# A nanobody against a MIF4G domain-containing protein

The nanobody studied here covers a helical surface on a MIF4G domain-containing protein from Owenia fusiformis, where charged and polar side chains lie among hydrophobic ones. Every structure and outcome below is a computer prediction, not a laboratory measurement.

Target sequence: MTKGRQFELTLSEIDLESYIPEAQPYILQALEDPKSVGRVILIEVANTIVNRAWEDKGYNGTAAKICSQICEKEFQAEKHDVIPTYAFRNGLIHQLTLLYDDREEMRATNIDYWVSFVQFQAGLFDLVKDSTGSGLTTITNILYDCLEDLAKPPCIHNSKEAVALWTILTSIGYNLSKDSPQRMQKLMVILRESFLSQKTNTKTRDILLNIIELNAGGWKMSSALESYYFNIIAL

Starting nanobody: QVQLVESGGGLVQAGGSLRLSCAASGFSSRYYILYWYRQAPGKEREWVAAIVSIDDSTEYADSVKGRFTISRDNAKNTVYLQMNSLKPEDTAVYYCYVRRFREYWGQGTQVTVSA

Co-folded model of the target and the binder:
């Protein structure tokens, strides 16, 4: 994997005490030397981190950093193996796939769980890269599927979800467009359809317009434009 | 609605074999990870084996490696646990388990291994 910007994880940031005691030593072991952790335990570590990411909105960024470090260590340990397993990476991808299939139940239980799940995947796209510096294809595809769901009814009619869509795209829209231009074009079609729908309220219409304008302008946010939309969207 | 139903438990002498089945239904997707757990009297549940539906990759607890085999019949949406060379310490209620957004447990099947 090609390393992006280096980040530092501290024990305080990881917040191990919030995990069940049985998981705590394995999370640390996976961060340091994932190959020394058994395959099934790595899958459980991935599941545990992912589950905390969607349950705790404030933690989804930290969860993405932890996953990125484990994936990188795993890749470096296995890249010369005859038959690499990449147990953590594949366990992570499998868990994301399973949760995506359950997204409607997740949303119905608590919209914040669904929003946090999508925000976590945005963090994974940003931090977990292949050898070319691009996001992993499966993670990128699941993220785009989530963004498309946010961009259309019923999600787009909910203010939390519309704001989440705006927040994610203003943060990583440039890189998403560069990585997968055809997927971004499809997303823009969905956004324009929602913008034109008679059911779309004024606040949501303003959010959609901002995103469409940002994409057309190459994802550059001027200070004046930022102030204008922040005042509309934050209220 | 996801449902898991175990079968195939019973009484067997040490050194014998049993095959447990877990019939899974109600999945909207063919992606799942199915686990076998067991719980002996007075003990906590412990993990035994797992299979990933996508590629049938498998993992086993050290206590059962070489003796137990987990497998899947894709056409019947059923997962099996073949238990060979059974020991009295394998006596437990065996559960199949799936976790997606929610946790799903079967009701369990009793396995008793006599000395």
């Amino acid at each position: 994997m090609t390393k992006g910007r280096q980040f530092e994880l501290t024990l305080s940031e990881i917040d191990l005490e919030s995990y069940i005691p049985e998981a705590q030593p394995y999370i640390l072991q996976a961060l340091e030397d994932p190959k020394s952790v058994g395959r099934v335990i790595l899958i459980e570590v991935a599941n545990t981190i992912v589950n905390r990411a969607w349950e705790d909105k404030g933690y989804n960024g930290t969860a993405a950093k932890i996953c990125s470090q484990i994936c990188e260590k795993e890749f470096q340990a296995e890249k010369h193996d005859v038959i690499p397993t990449y147990a953590f990476r594949n366990g992570l991808i499998h868990q994301l796939t399973l949760l995506y299939d359950d997204r409607e139940e997740m949303r119905a239980t608590n919209i914040d769980y669904w929003v946090s799940f999508v925000q976590f995947q945005a963090g994974l796209f940003d931090l977990v890269k292949d050898s070319t510096g691009s996001g992993l294809t499966t993670i990128t595809n699941i993220l785009y599927d989530c963004l498309e769901d946010l961009a259309k009814p019923p999600c787009i009619h909910n203010s939390k979800e519309a704001v989440a869509l705006w927040t994610i795209l203003t943060s990583i829209g440039y890189n998403l467009s560069k990585d997968s231009p055809q997927r971004m074009q499809k997303l823009m079609v969905i956004l324009r359809e929602s913008f034109l729908s008679q059911k779309t309220n004024t606040k949501t219409r303003d959010i959609l317009l901002n995103i469409i304008e940002l994409n057309a302008g190459g994802w550059k946010m001027s200070s004046a434009l930022e102030s204008y939309y922040f005042n509309i969207i934050a209220l | 609605q996801v449902q898991l139903v175990e079968s195939g438990g019973g009484l067997v002498q040490a050194g014998g074999s049993l095959r447990l089945s877990c019939a899974a239904s109600g999945f909207s997707s063919r992606y799942y990870i199915l686990y076998w757990y067991r719980q002996a009297p007075g003990k906590e549940r412990e993990w035994v084996a797992a299979i990933v539906s996508i590629d049938d990759s498998t993992e086993y607890a050290d206590s059962v490696k070489g003796r137990f085999t987990i497998s899947r019949d894709n056409a019947k949406n059923t997962v099996y646990l073949q238990m060979n060379s059974l020991k009295p310490e394998d006596t437990a209620v065996y559960y199949c388990y799936v976790r997606r957004f929610r946790e799903y447990w079967g009701q369990g099947t009793q396995v008793t291994v006599s000395a």

Numbering is sequential along each chain. Target residues are always marked as such, and all others belong to the nanobody, whose binding loops are CDR1, CDR2 and CDR3. Each design is made from the best so far, called the reference, and compared with it.

## Design 1

What happens when CDR1 takes S to N at position 28 and Y to W at position 35?

Result: Predicted binding is stronger, and this becomes the reference. S28 grazed target D101, whereas N28 has no stable partner. Y35 hydrogen-bonded to target E44, and W35 rests against it instead. The broader ring may cover this spot better, but neither swap is tested alone.

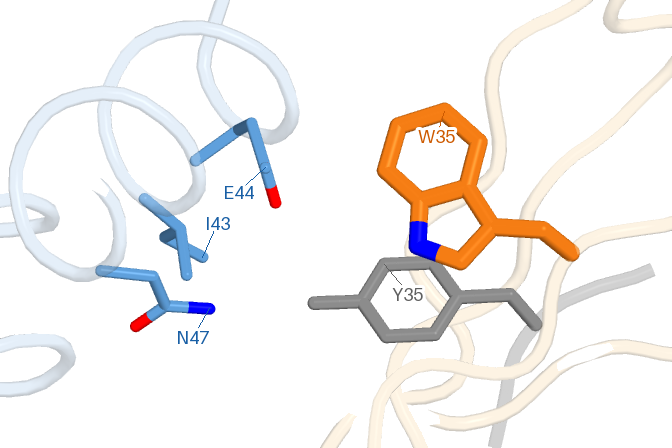
Y to W at position 35 near target I43, E44 and N47, with the old side chain gray, the new one orange and target residues blue. Dashes in these pictures mark polar contacts in a single prediction; the text goes by what most predictions agree on, which may be fewer bonds.

## Design 2

How does Y to F at position 32 in CDR1 fare alongside S to K at position 57 in CDR2?

Result: The pair is computed to be unfavorable. F32 loses the tyrosine's light touch on target L98. K57 lies against target R39 without serine's hydrogen bond to it. Bringing two positive charges together may be costly, though either swap could be responsible.

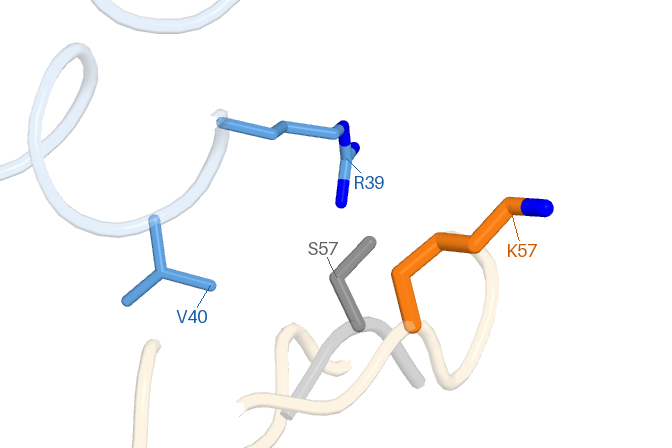
S to K at position 57, beside target R39 and V40.

## Design 3

What about S to R at position 57 alone?

Result: It is predicted to be very harmful. Serine hydrogen-bonded to target R39, but with arginine the nanobody cannot be placed reliably. Crowding and charge repulsion beside target R39 are plausible causes.

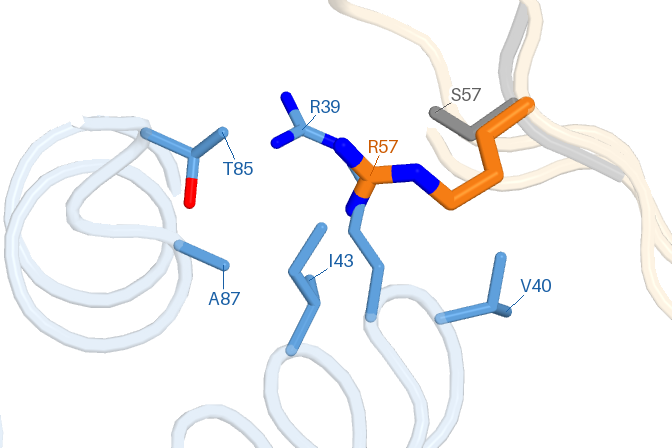
S to R at position 57, laid onto the reference pose near target R39, V40 and I43.

## Design 4

What does R to K at position 102 do in CDR3?

Result: Predicted binding is far weaker. R102 lay against target E105, formed a salt bridge with it and hydrogen-bonded to target T109. Lysine keeps the charge but yields no dependable model of the complex, suggesting that positive charge is not sufficient here.

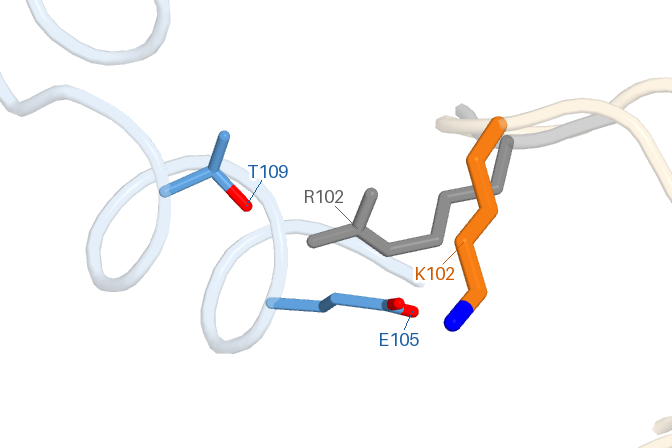
R to K at position 102, overlaid on the reference pose with target E105 and T109.

## Design 5

What follows from S to A at position 57 together with Y to R at position 104 in CDR3?

Result: The swaps are predicted to impair binding severely. R104 forms a salt bridge with target E105, which tyrosine only brushed. However, A57 touches target R39 with no hydroxyl for a hydrogen bond, and R100 loses its packing against target D102. These losses may outweigh the new bridge, although the two swaps cannot be judged separately.

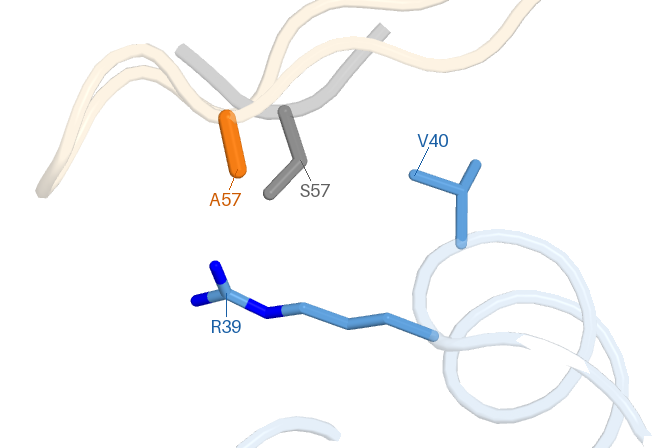
S to A at position 57, next to target R39 and V40.

## Design 6

How does CDR1 respond to S to T at position 29?

Result: The swap is computed to be strongly unfavorable. S29 only skimmed target D101, and the threonine design has no reliable placement. So faint a contact does not explain the loss; perhaps a branched side chain disturbs the loop.

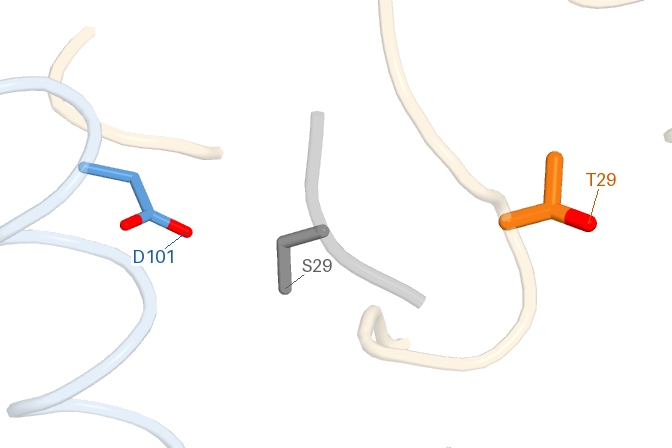
S to T at position 29, superimposed on the reference pose near target D101.

## Design 7

What is the effect of R to M at position 102?

Result: Predicted binding is probably weaker, so the reference stands. Uncharged methionine hardly reaches target E105 and gives up both that salt bridge and the hydrogen bond to target T109. It may offer too little packing in return.

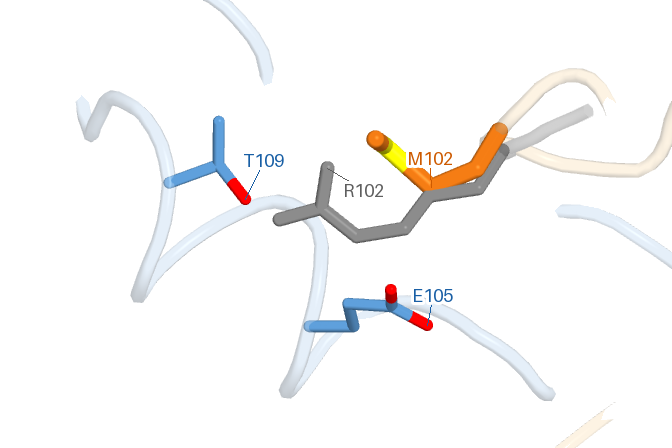
R to M at position 102, with target E105 and T109.

## Design 8

What comes of Y to F at position 31, which removes a hydroxyl from CDR1?

Result: It is predicted to be helpful and joins the reference. Y31 lay against target H94 and L98, while F31 makes no lasting contact. The gains appear next door: R30 forms a salt bridge with target D101, and Y32 settles against target I43 and G91. The benefit may therefore come from reseating the loop.

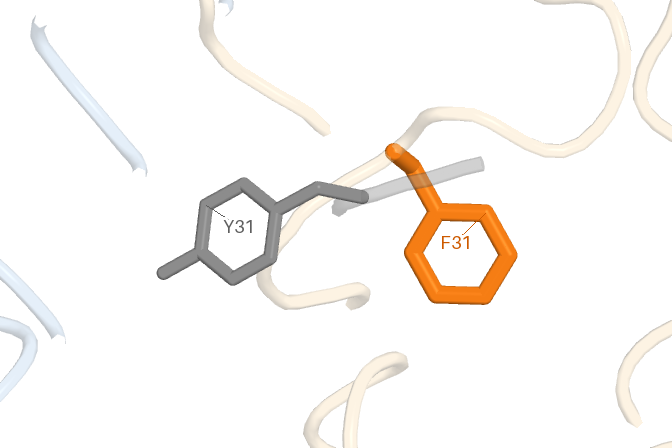
Y to F at position 31, with the old binder laid onto the new pose and no target residue close enough to draw.

## Design 9

How does R to L at position 30 in CDR1 compare?

Result: The swap is predicted to be harmless but brings no gain, so R30 stays. Its salt bridge with target D101 gives way to leucine's glancing contact with target L98. That bridge apparently adds little, as often happens when water competes for the charges.

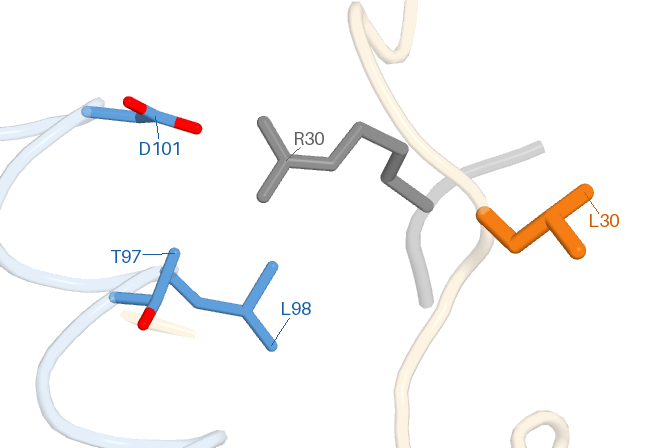
R to L at position 30, near target T97, L98 and D101.

## Design 10

What happens with Y to N at position 32?

Result: It is predicted to improve binding and is carried forward. Tyrosine pressed against target I43, N47, G91, H94 and L98. Asparagine keeps the contact with target H94 and a hydrogen bond to the target G91 backbone, and adds hydrogen bonds to target N47 and Q95. Its small amide, both donor and acceptor, seems well matched to these polar neighbors.

Elsewhere, N28 now packs against and hydrogen-bonds to target D101, and the F31 backbone bonds to target H94, while R99 loses its packing against target N51.

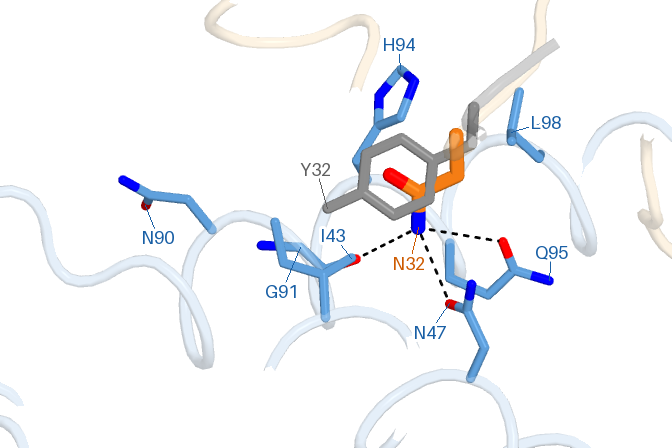
Y to N at position 32, among target N47, G91, H94 and Q95.

## Design 11

What if N to Y at position 32 is combined with F to Y at position 101 in CDR3?

Result: Predicted binding is much weaker. Y32 restores ring packing but loses asparagine's hydrogen bonds. Those from N28 to target D101, and from F31 and S53 to target H94, also disappear. Y101 keeps most of phenylalanine's contacts, trading packing against target T109 and Y113 for a hydrogen bond to the former. Design 10 suggests that position 32 accounts for some of the loss; the share of Y101 is unknown.

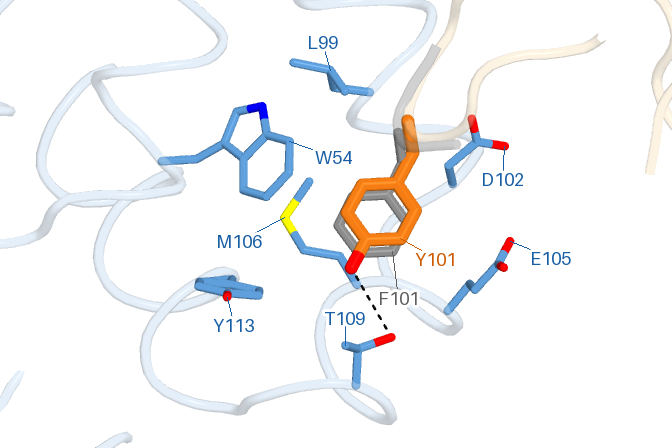
F to Y at position 101, among target W54, D102, M106, T109 and Y113.

## Design 12

How does F to I at position 31 fare?

Result: It is computed to be unfavorable. The backbone hydrogen bond to target H94 is lost, and I31 merely brushes target H94 and L98. N28 also loses its hold on target D101, and S53 its bond to target H94. Isoleucine branches close to the backbone and may shift the loop.

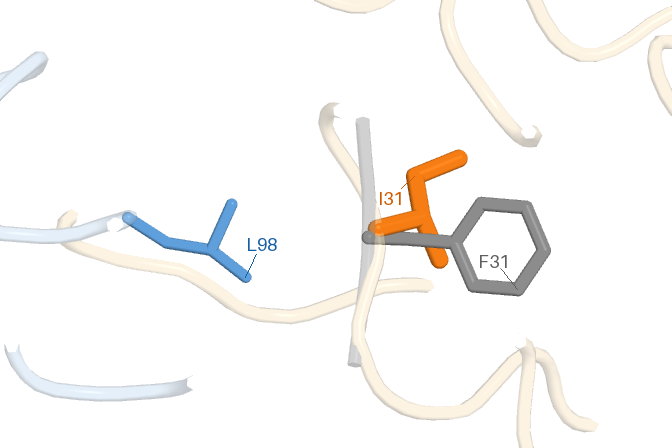
F to I at position 31, beside target L98.

## Design 13

What do R to H at position 99 and R to K at position 100 do in CDR3?

Result: Together they are predicted to be harmful. Position 99 makes only faint contacts either way. R100 packed against target L98 and D102, with a hydrogen bond to the former's backbone and a salt bridge to the latter; K100 only grazes them. The F101 backbone loses its bond to target D102, and N28's bond shifts to the backbone of target D101. Lysine may be unable to match arginine's branched bonding group, but H99 could also contribute.

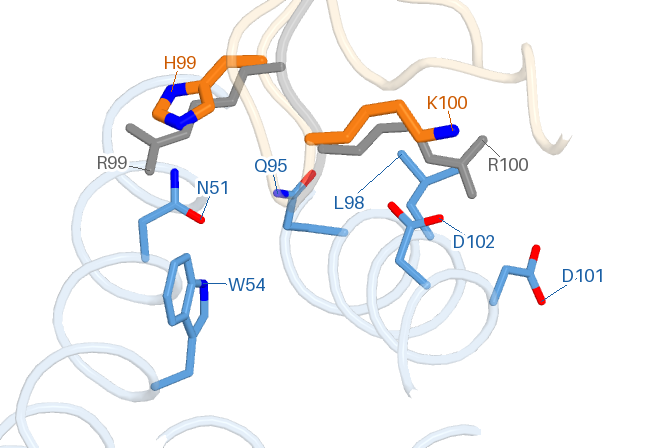
R to H at position 99 and R to K at position 100, near target N51, Q95, L98 and D102.

## Design 14

What follows from I to L at position 54 in CDR2?

Result: Predicted binding is about the same, and I54 stays. Both side chains rest against target N90 and H94, so this spot seems to accept either hydrophobic shape.

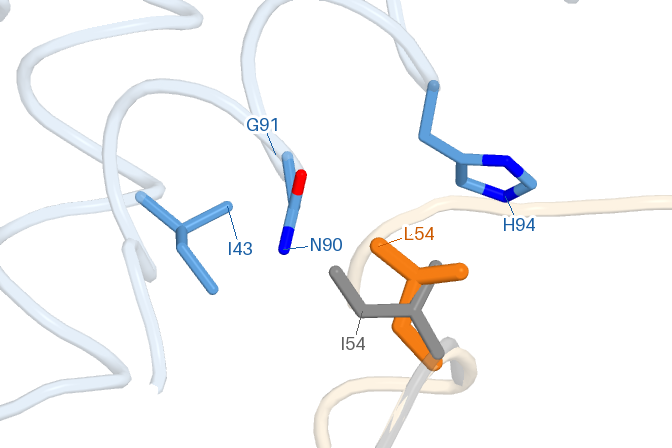
I to L at position 54, beside target N90 and H94.

## Design 15

What does E to M at position 59 do in CDR2?

Result: The swap is computed to be neutral and is not kept. Glutamate lay against target V40, and methionine reaches target I41 as well. The added hydrophobic contact brings no evident benefit.

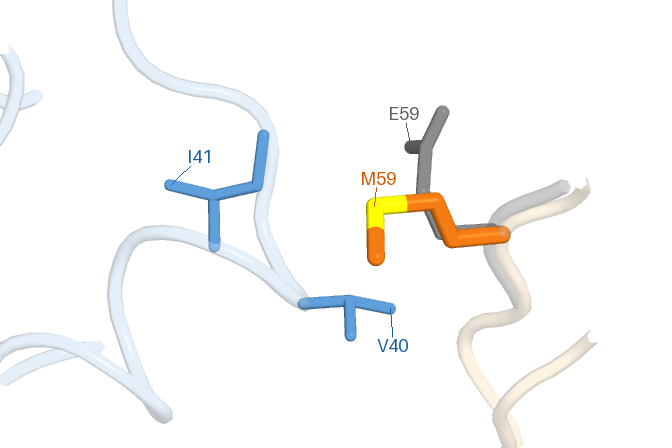
E to M at position 59, with target V40 and I41.

## Design 16

How does R to L at position 102 compare?

Result: It is predicted to be harmless, leaving the reference unchanged. Leucine still packs against target E105, without the salt bridge or the hydrogen bond to target T109. Packing, which methionine largely lost, may matter more than charge. However, lysine and methionine were tried on an earlier reference, and the contacts leave lysine's large loss unexplained.

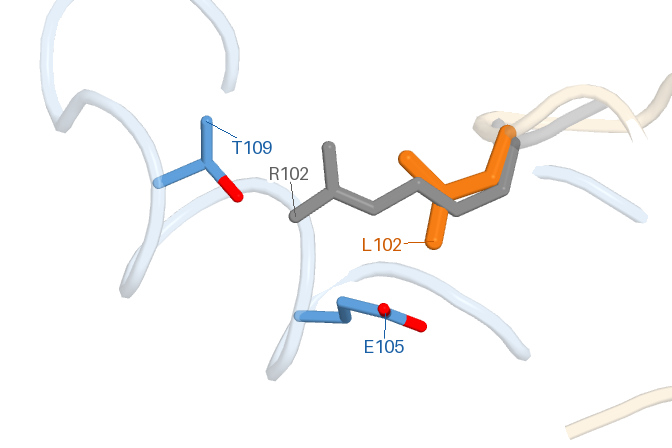
R to L at position 102, near target E105 and T109.

## What the target wants from a binder

Design 10 is the best overall, with a confidently modelled interface and far stronger predicted binding than the start. It carries S to N at position 28, Y to F at position 31, Y to N at position 32 and Y to W at position 35.

Final nanobody: QVQLVESGGGLVQAGGSLRLSCAASGFNSRFNILWWYRQAPGKEREWVAAIVSIDDSTEYADSVKGRFTISRDNAKNTVYLQMNSLKPEDTAVYYCYVRRFREYWGQGTQVTVSA

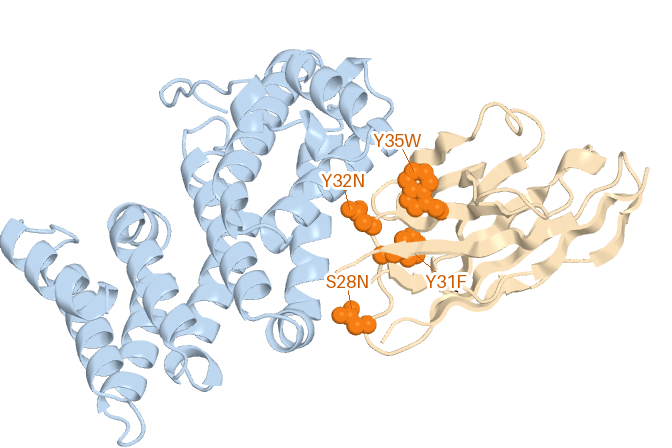
The final complex, with the target pale blue, the binder pale orange and side chains that differ from the start as orange spheres.

In CDR1, the predictions favor a small amide at position 32, bonding to target N47, G91 and Q95, and phenylalanine over tyrosine or isoleucine at 31. N28 and W35, which meet target D101 and E44, are favored as a pair.

In CDR3, the modelled interface rests on the aromatic F101 among target W54, M106 and Y113, and on R100 at target L98 and D102, though neither is swapped alone. In CDR2, serine is preferred at 57, beside target R39. Leucine is tolerated at 30, 54 or 102, as is methionine at 59.

The predictions argue against a long, positive side chain at 57, and against assuming that similar residues are interchangeable: threonine at 29 and lysine at 102 are both computed to be strongly unfavorable.